# Nanobody replacements against a DUF262 domain-containing protein

A tryptophan, with its broad indole ring, marks a site built largely from strands on the DUF262 domain-containing protein of Methanococcus maripaludis. All structures and binding effects described here were predicted by computation, and none was measured.

Target sequence, possibly a single domain: MQDLKVEKIIPYNIYFSISECKQLIDESYLVIDRGLPREYYYDDIKASEIVESILLPRVLGEVIYLHEEDSVYYSSIDGKQRILSMIRFINNEFPLTELKKLKELNGKYFRDLDSQLQRKYEKWGIWAILLKKES

Starting nanobody: QVQLVESGGGLVQAGGSLRLSCTASGYSGIFSVMAWYRQAPGKERELVAAINSDGNIPYADSVKGRFTISRDNTKNTVSLQMDSLKPEDTAVYYCNASRRRRSPLDPDNFWGQGTQVTVSS

That tryptophan, target W127, initially lay against binder V33 in CDR1 and A50, N52, N56 and P58 in CDR2. The binder's framework covered target I10, P11, N13 and I129, while CDR3 reached a hydrophobic patch formed by target I14, F16, L24 and Y73.

## S98->H, L105->M, P107->L

The CDR3 replacements S98->H, L105->M and P107->L were computed to be unfavorable relative to the start. Binder S98 had grazed target N13, L105 had sat in the hydrophobic patch, and P107 had rested on target I14. The mutant could not be placed reliably, so its contacts offered no explanation.

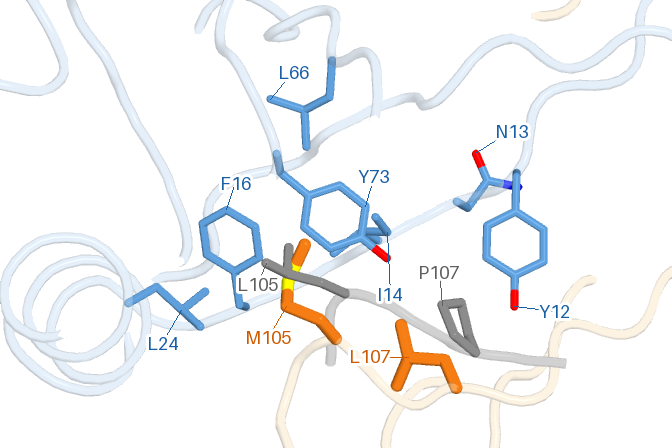
L105->M and P107->L near target I14, L24 and Y73, with old side chains gray, new ones orange and target residues blue. Here and below, any dashes link polar atoms that lie close in one sampled model; only those that persist from model to model count as bonds in the text.

## N56->L, I57->Y, P58->K

In CDR2, combining N56->L, I57->Y and P58->K was computed to be unfavorable. Binder N56 had contacted target R58 and W127, I57 had brushed target L60, and P58 had met target V63 and W127. No dependable pose emerged, although charged lysine may have suited those last nonpolar neighbors poorly.

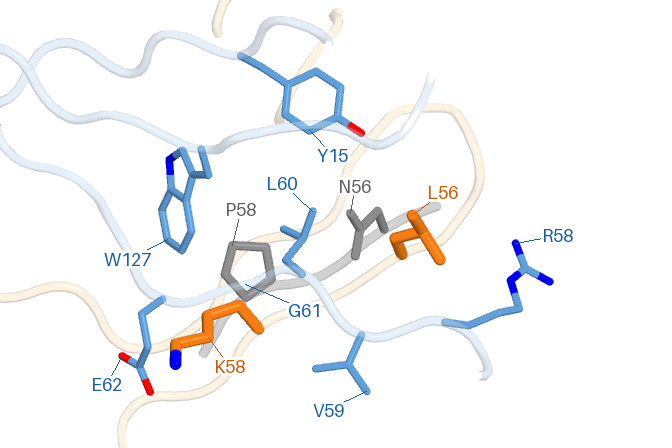
P58->K and N56->L near target R58, L60 and W127.

## V33->A, Y59->S, L105->F, P107->Y

The mutant with V33->A, Y59->S, L105->F and P107->Y was computed to be about neutral and was not kept. Alanine retained target W127 but lost N13, and serine traded packing against target L60 for a backbone hydrogen bond with G61. Phenylalanine reached target F16 and L66 but lost the bond to Y73, while tyrosine bonded to the target Y15 backbone. Gains and losses may have cancelled.

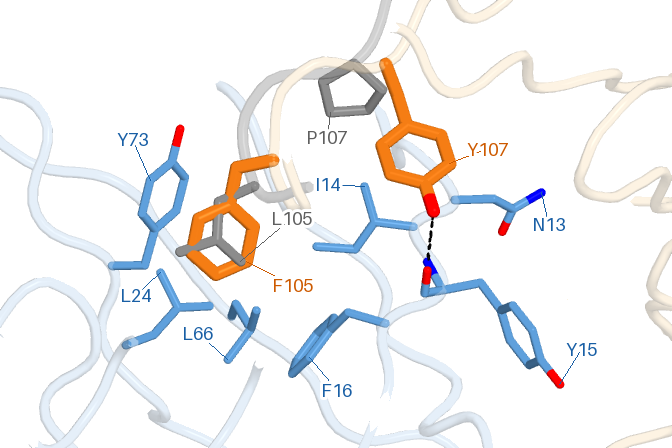
L105->F and P107->Y near target I14, Y15, F16 and L66.

## V33->A, A35->G, N52->L, L105->E

Together, V33->A, A35->G, N52->L and L105->E were computed to be strongly unfavorable, and gave no reliable pose. The smaller CDR1 residues offered less surface to target N13, and leucine could not reproduce binder N52's hydrogen bond to target Y15. Bringing glutamate into the hydrophobic patch was plausibly costly, since a buried charge must shed water.

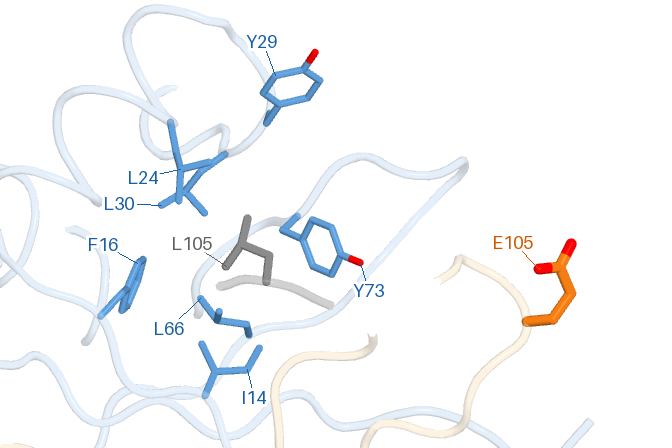
L105->E laid onto the earlier design's pose, near target I14, L24 and Y73.

## N56->L, N96->D, S98->R

A strongly unfavorable effect was computed for this mutant. It changed binder N56 beside target W127 and two CDR3 residues at target N13: N96, which had hydrogen-bonded to it, and S98, which had touched it lightly. New charges might have disturbed that polar contact, but without a trustworthy pose the cause stayed open.

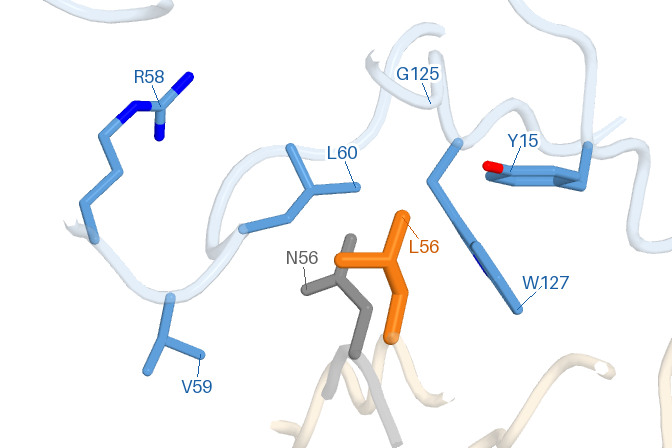
N56->L near target Y15, R58 and W127.

## V33->I, I57->E, S103->P

The combination of V33->I, I57->E and S103->P was computed to be favorable and became the best design so far. Isoleucine, one carbon larger than valine, kept target N13 and W127 and added I14. Proline met target I14, L24 and Y73, where serine had lacked a steady partner, while position 57 still only grazed target L60.

As the pose shifted, binder R101 bonded to the target Y15 backbone and binder R100 lost its salt bridge with target E20. Added nonpolar contact may have helped, though no replacement was isolated.

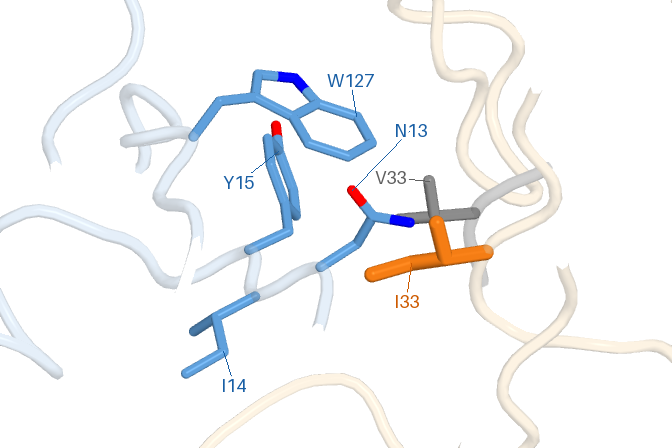
V33->I near target N13, I14, Y15 and W127.

## I33->E, A50->G, N56->M, N109->G

Against that new design, I33->E, A50->G, N56->M and N109->G were computed to be strongly unfavorable. In a shifted pose, glutamate bonded to the target Y15 backbone but left N13 and I14, and methionine exchanged a hydrogen bond to target W127 for packing nearby. The glycines nearly lost target W127 and Y12, suggesting that the new contacts could not repay the lost ones.

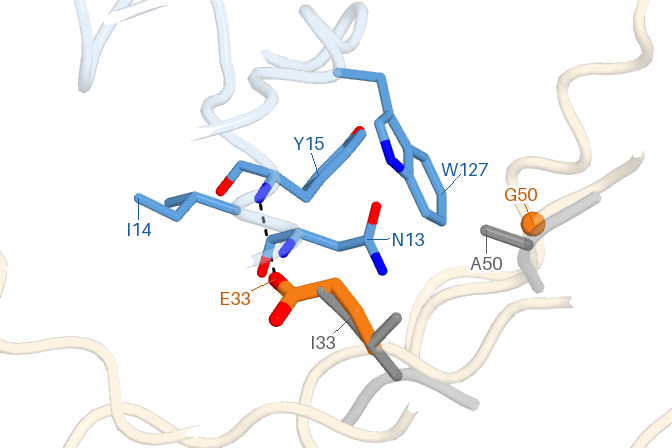
I33->E and A50->G near target N13, I14, Y15 and W127.

## S32->D, N52->H, P58->A

With S32->D, N52->H and P58->A, the computed effect was favorable, and this mutant became the best design so far. Histidine lay against target Y15 as well as W127, whereas asparagine had met only W127. Alanine kept target W127 but released V63, and position 32 in CDR1 still had no steady partner.

The pose shifted, bringing binder D54 and N56 into hydrogen bonds with target Y15 while binder R101 lost its bonding there. A flat, polar imidazole plausibly suited the target's neighboring aromatic rings.

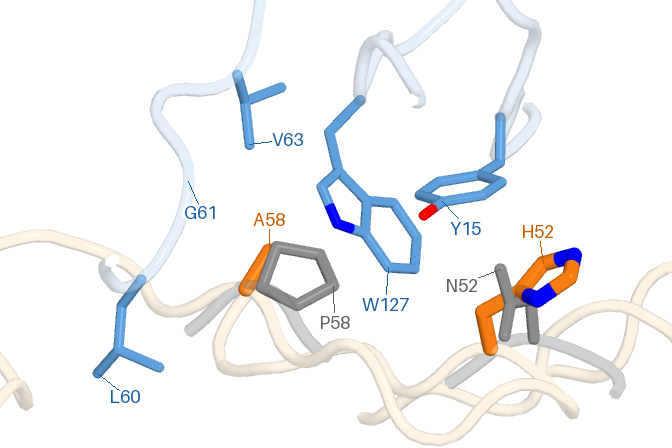
N52->H and P58->A near target Y15, V63 and W127.

## H52->I, L105->Y, P107->W

Introducing H52->I, L105->Y and P107->W was computed to be strongly unfavorable. Isoleucine kept histidine's partners, tyrosine left target F16 and bonded to E27, and tryptophan exchanged target Y12 for Y15. Despite new hydrogen bonds from CDR3, binder I33 lost target W127 and binder N56 lost target Y15, so the larger rings may have compromised the fit elsewhere.

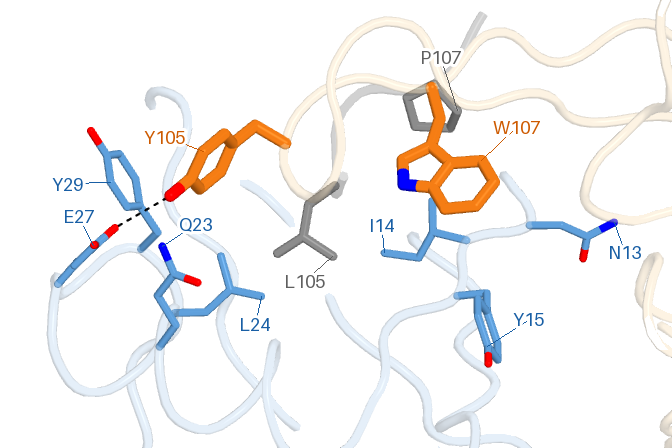
L105->Y and P107->W near target I14, Y15, L24 and E27.

## E57->T, A58->P, P107->V

The replacements E57->T, A58->P and P107->V were computed to be unfavorable. Threonine made no steady contact, proline met target W127 as alanine had, and valine kept target Y12 but lost I14. A salt bridge from binder D106 to target K132 also disappeared. These modest changes did not single out a cause.

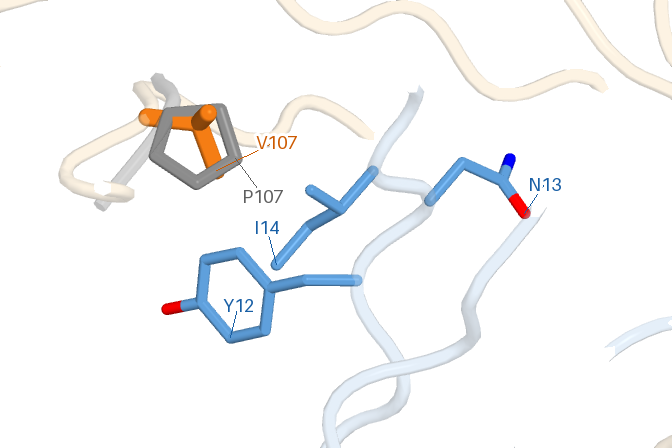
P107->V near target Y12, N13 and I14.

## A35->L, N56->E, P104->V

For A35->L, N56->E and P104->V, the computed outcome was strongly unfavorable. Leucine made fuller contact with target N13, and valine preserved proline's contact with target L24. Glutamate lay against target R58 and W127 instead of Y15, and binder D54 also stopped bonding to that tyrosine. Losing this polar network was a plausible cost.

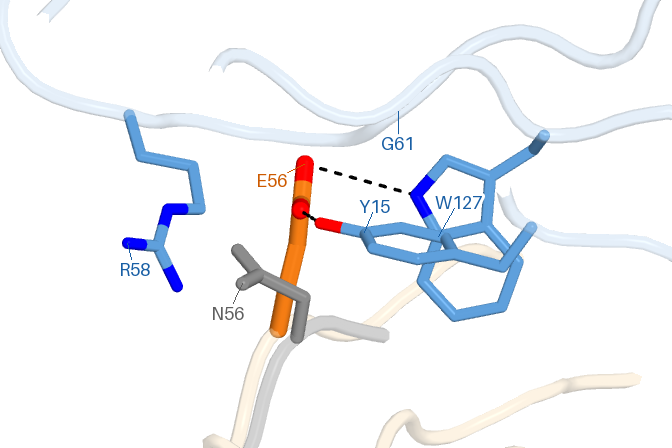
N56->E near target Y15, R58 and W127.

## H52->V, D54->Y, N56->I

Changing CDR2 through H52->V, D54->Y and N56->I was computed to be strongly unfavorable. Valine still met target Y15 and W127, but the other new side chains largely disengaged, losing their hydrogen bonds to Y15. Binder L105 also withdrew from target L24 and Y73. Short polar groups appeared to suit this edge better than hydrophobic ones.

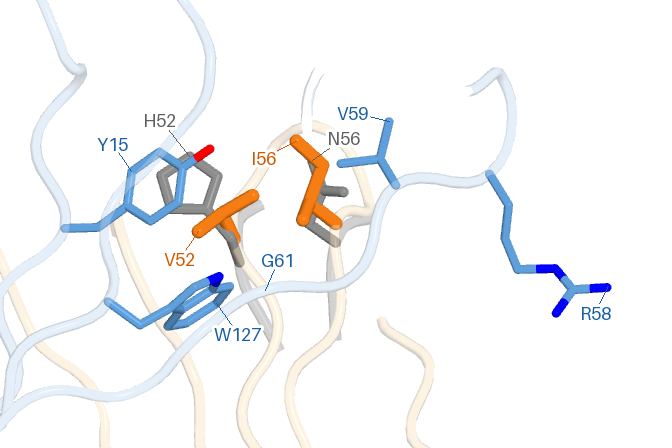
N56->I and H52->V near target Y15, R58 and W127.

## I33->F, I51->V, H52->M

The mutant carrying I33->F, I51->V and H52->M was computed to be strongly unfavorable. Phenylalanine lost target I14 and Y15, valine lost a faint touch on target W127, and methionine retained histidine's partners. The pose moved, separating binder Y37, L47 and A50 from their packing partners, target N13, I129 and W127. The phenyl ring may have been too large for its space.

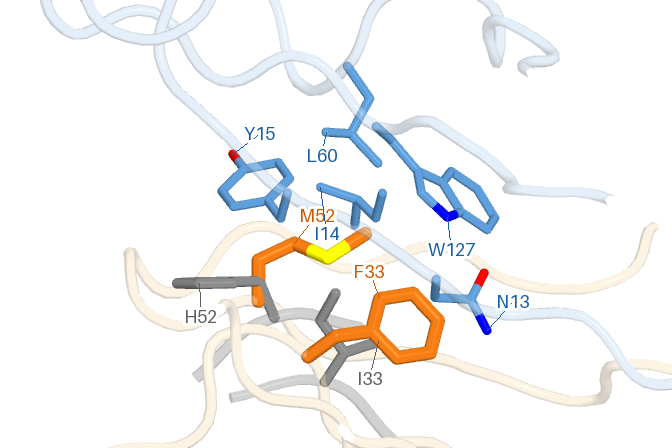
I33->F and H52->M near target N13, Y15 and W127.

## H52->E, A58->W, P103->R, L105->D

Taken together, H52->E, A58->W, P103->R and L105->D were computed to be strongly unfavorable. Binder H52 and A58 had adjoined target W127, P103 had met target Y29, and L105 had covered target F16, L24 and Y73. Charge and bulk probably suited these surfaces poorly, though no reliable pose showed how.

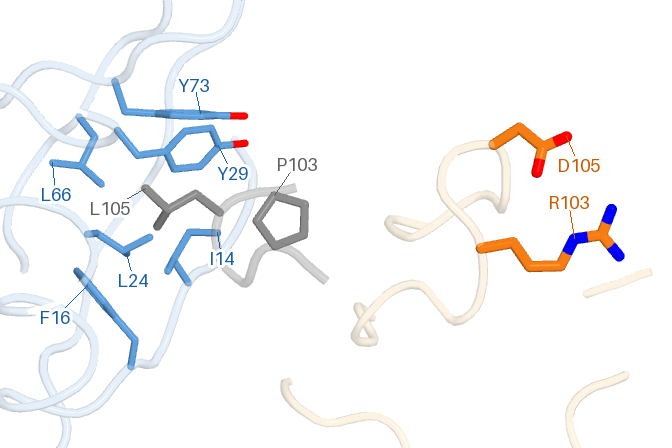
L105->D and P103->R laid onto the earlier design's pose, near target F16, L24, Y29 and Y73.

## P104->Y, P107->S, N109->L

Within CDR3, P104->Y, P107->S and N109->L were computed to be strongly unfavorable. Tyrosine lost target L24, and serine only skimmed target Y12, N13 and I14. Leucine stayed against target Y12 but lacked the amide that had bonded to the target P11 backbone. Each loss may have contributed.

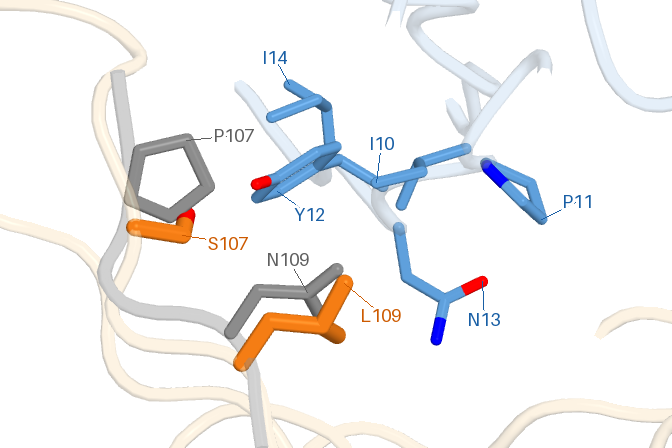
N109->L and P107->S near target P11, Y12 and I14.

## H52->N, E57->I, A58->P, P107->V

The computed effect of H52->N, E57->I, A58->P and P107->V was strongly unfavorable. Asparagine only brushed target Y15, and binder D54 and N56 lost their bonds to it. Isoleucine found no steady partner, proline kept target W127, and valine left target Y12 and I14. This suggested that histidine had helped organize CDR2 around the target tyrosine.

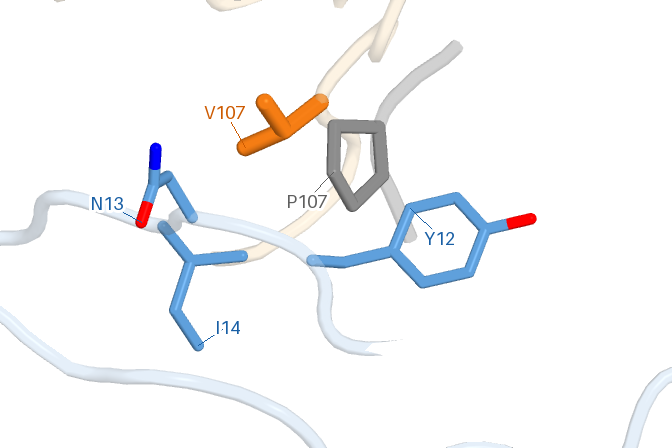
P107->V near target Y12, N13 and I14.

## E57->T, Y59->I, P103->S, P107->V

Combining E57->T, Y59->I, P103->S and P107->V was computed to be favorable, and all were carried into the best design so far. Binder T57 formed a backbone hydrogen bond to target W127, which glutamate had only grazed. Isoleucine retained target L60, valine retained target Y12 and I14, and serine released target Y29.

Binder P104 gained target F16 and E20, and binder R100 bonded to the target Y15 backbone, although binder L105 lost its bond to target Y73. E57->T and P107->V had been unfavorable alongside A58->P, so the accompanying replacements evidently mattered.

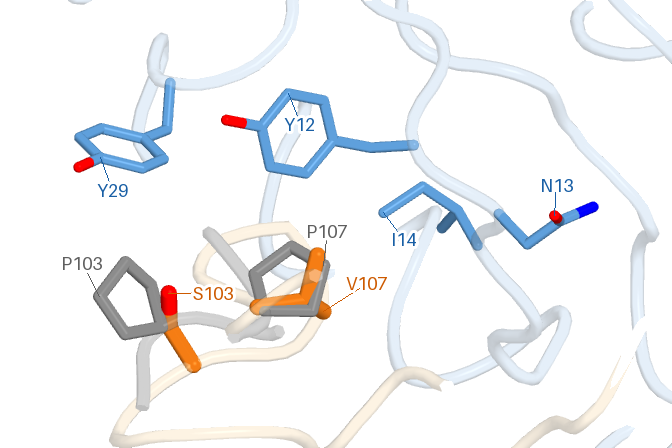
P107->V and P103->S near target Y12, I14 and Y29.

## H52->N, A58->P, I59->Y

Restoring starting residues through H52->N, A58->P and I59->Y was computed to be unfavorable. Asparagine and proline kept target W127, but tyrosine did not hold target L60. Binder positions 33, 52 and 56 all lost packing against target Y15, and binder D54 lost its bond there, again hinting at that tyrosine's importance.

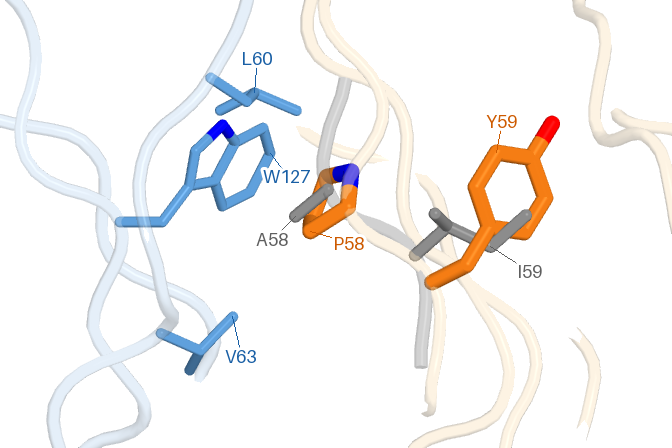
A58->P and I59->Y near target L60, V63 and W127.

## The resulting design and the target's preferences

Overall best design: QVQLVESGGGLVQAGGSLRLSCTASGYSGIFDIMAWYRQAPGKERELVAAIHSDGNTAIADSVKGRFTISRDNTKNTVSLQMDSLKPEDTAVYYCNASRRRRSPLDVDNFWGQGTQVTVSS

It carried S32->D, V33->I, N52->H, I57->T, P58->A, Y59->I and P107->V. It was computed to be far more favorable than the start, with a confidently predicted interface.

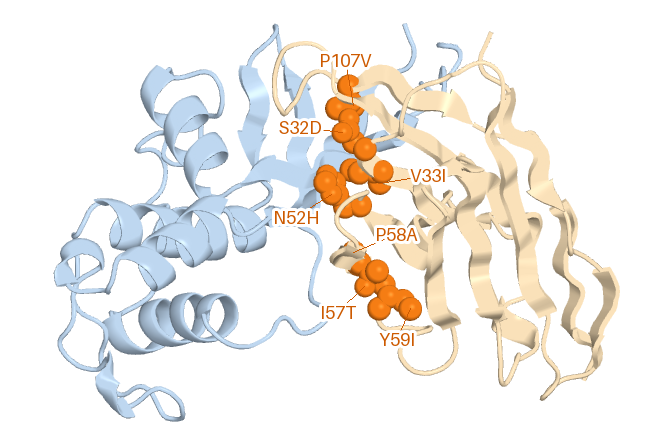
The whole final complex, with the target pale blue, the binder pale orange and side chains that differ from the start as orange spheres.

Because replacements always came in groups, preferences at single positions remained inferences. Around target Y15 and W127, the predictions favored a medium aliphatic residue at binder position 33, histidine at 52, alanine at 50 and 58, and short hydrogen-bonding side chains in D54 and N56. Along target P11 to I14, they favored retaining binder N109's amide and a compact nonpolar residue at 107. Framework Y37, L47 and W111 supported the interface but were never varied.

At the target's hydrophobic patch, the predictions favored binder P104 and L105, with R100 pairing with target E20 nearby; phenylalanine at 105 appeared tolerable. They weighed against mutants with acidic residues at binder positions 33, 52 or 105, an aromatic ring at 33, a return to proline at 58, or any tested replacement of N56. Above all, they favored keeping target Y15 and W127 engaged together.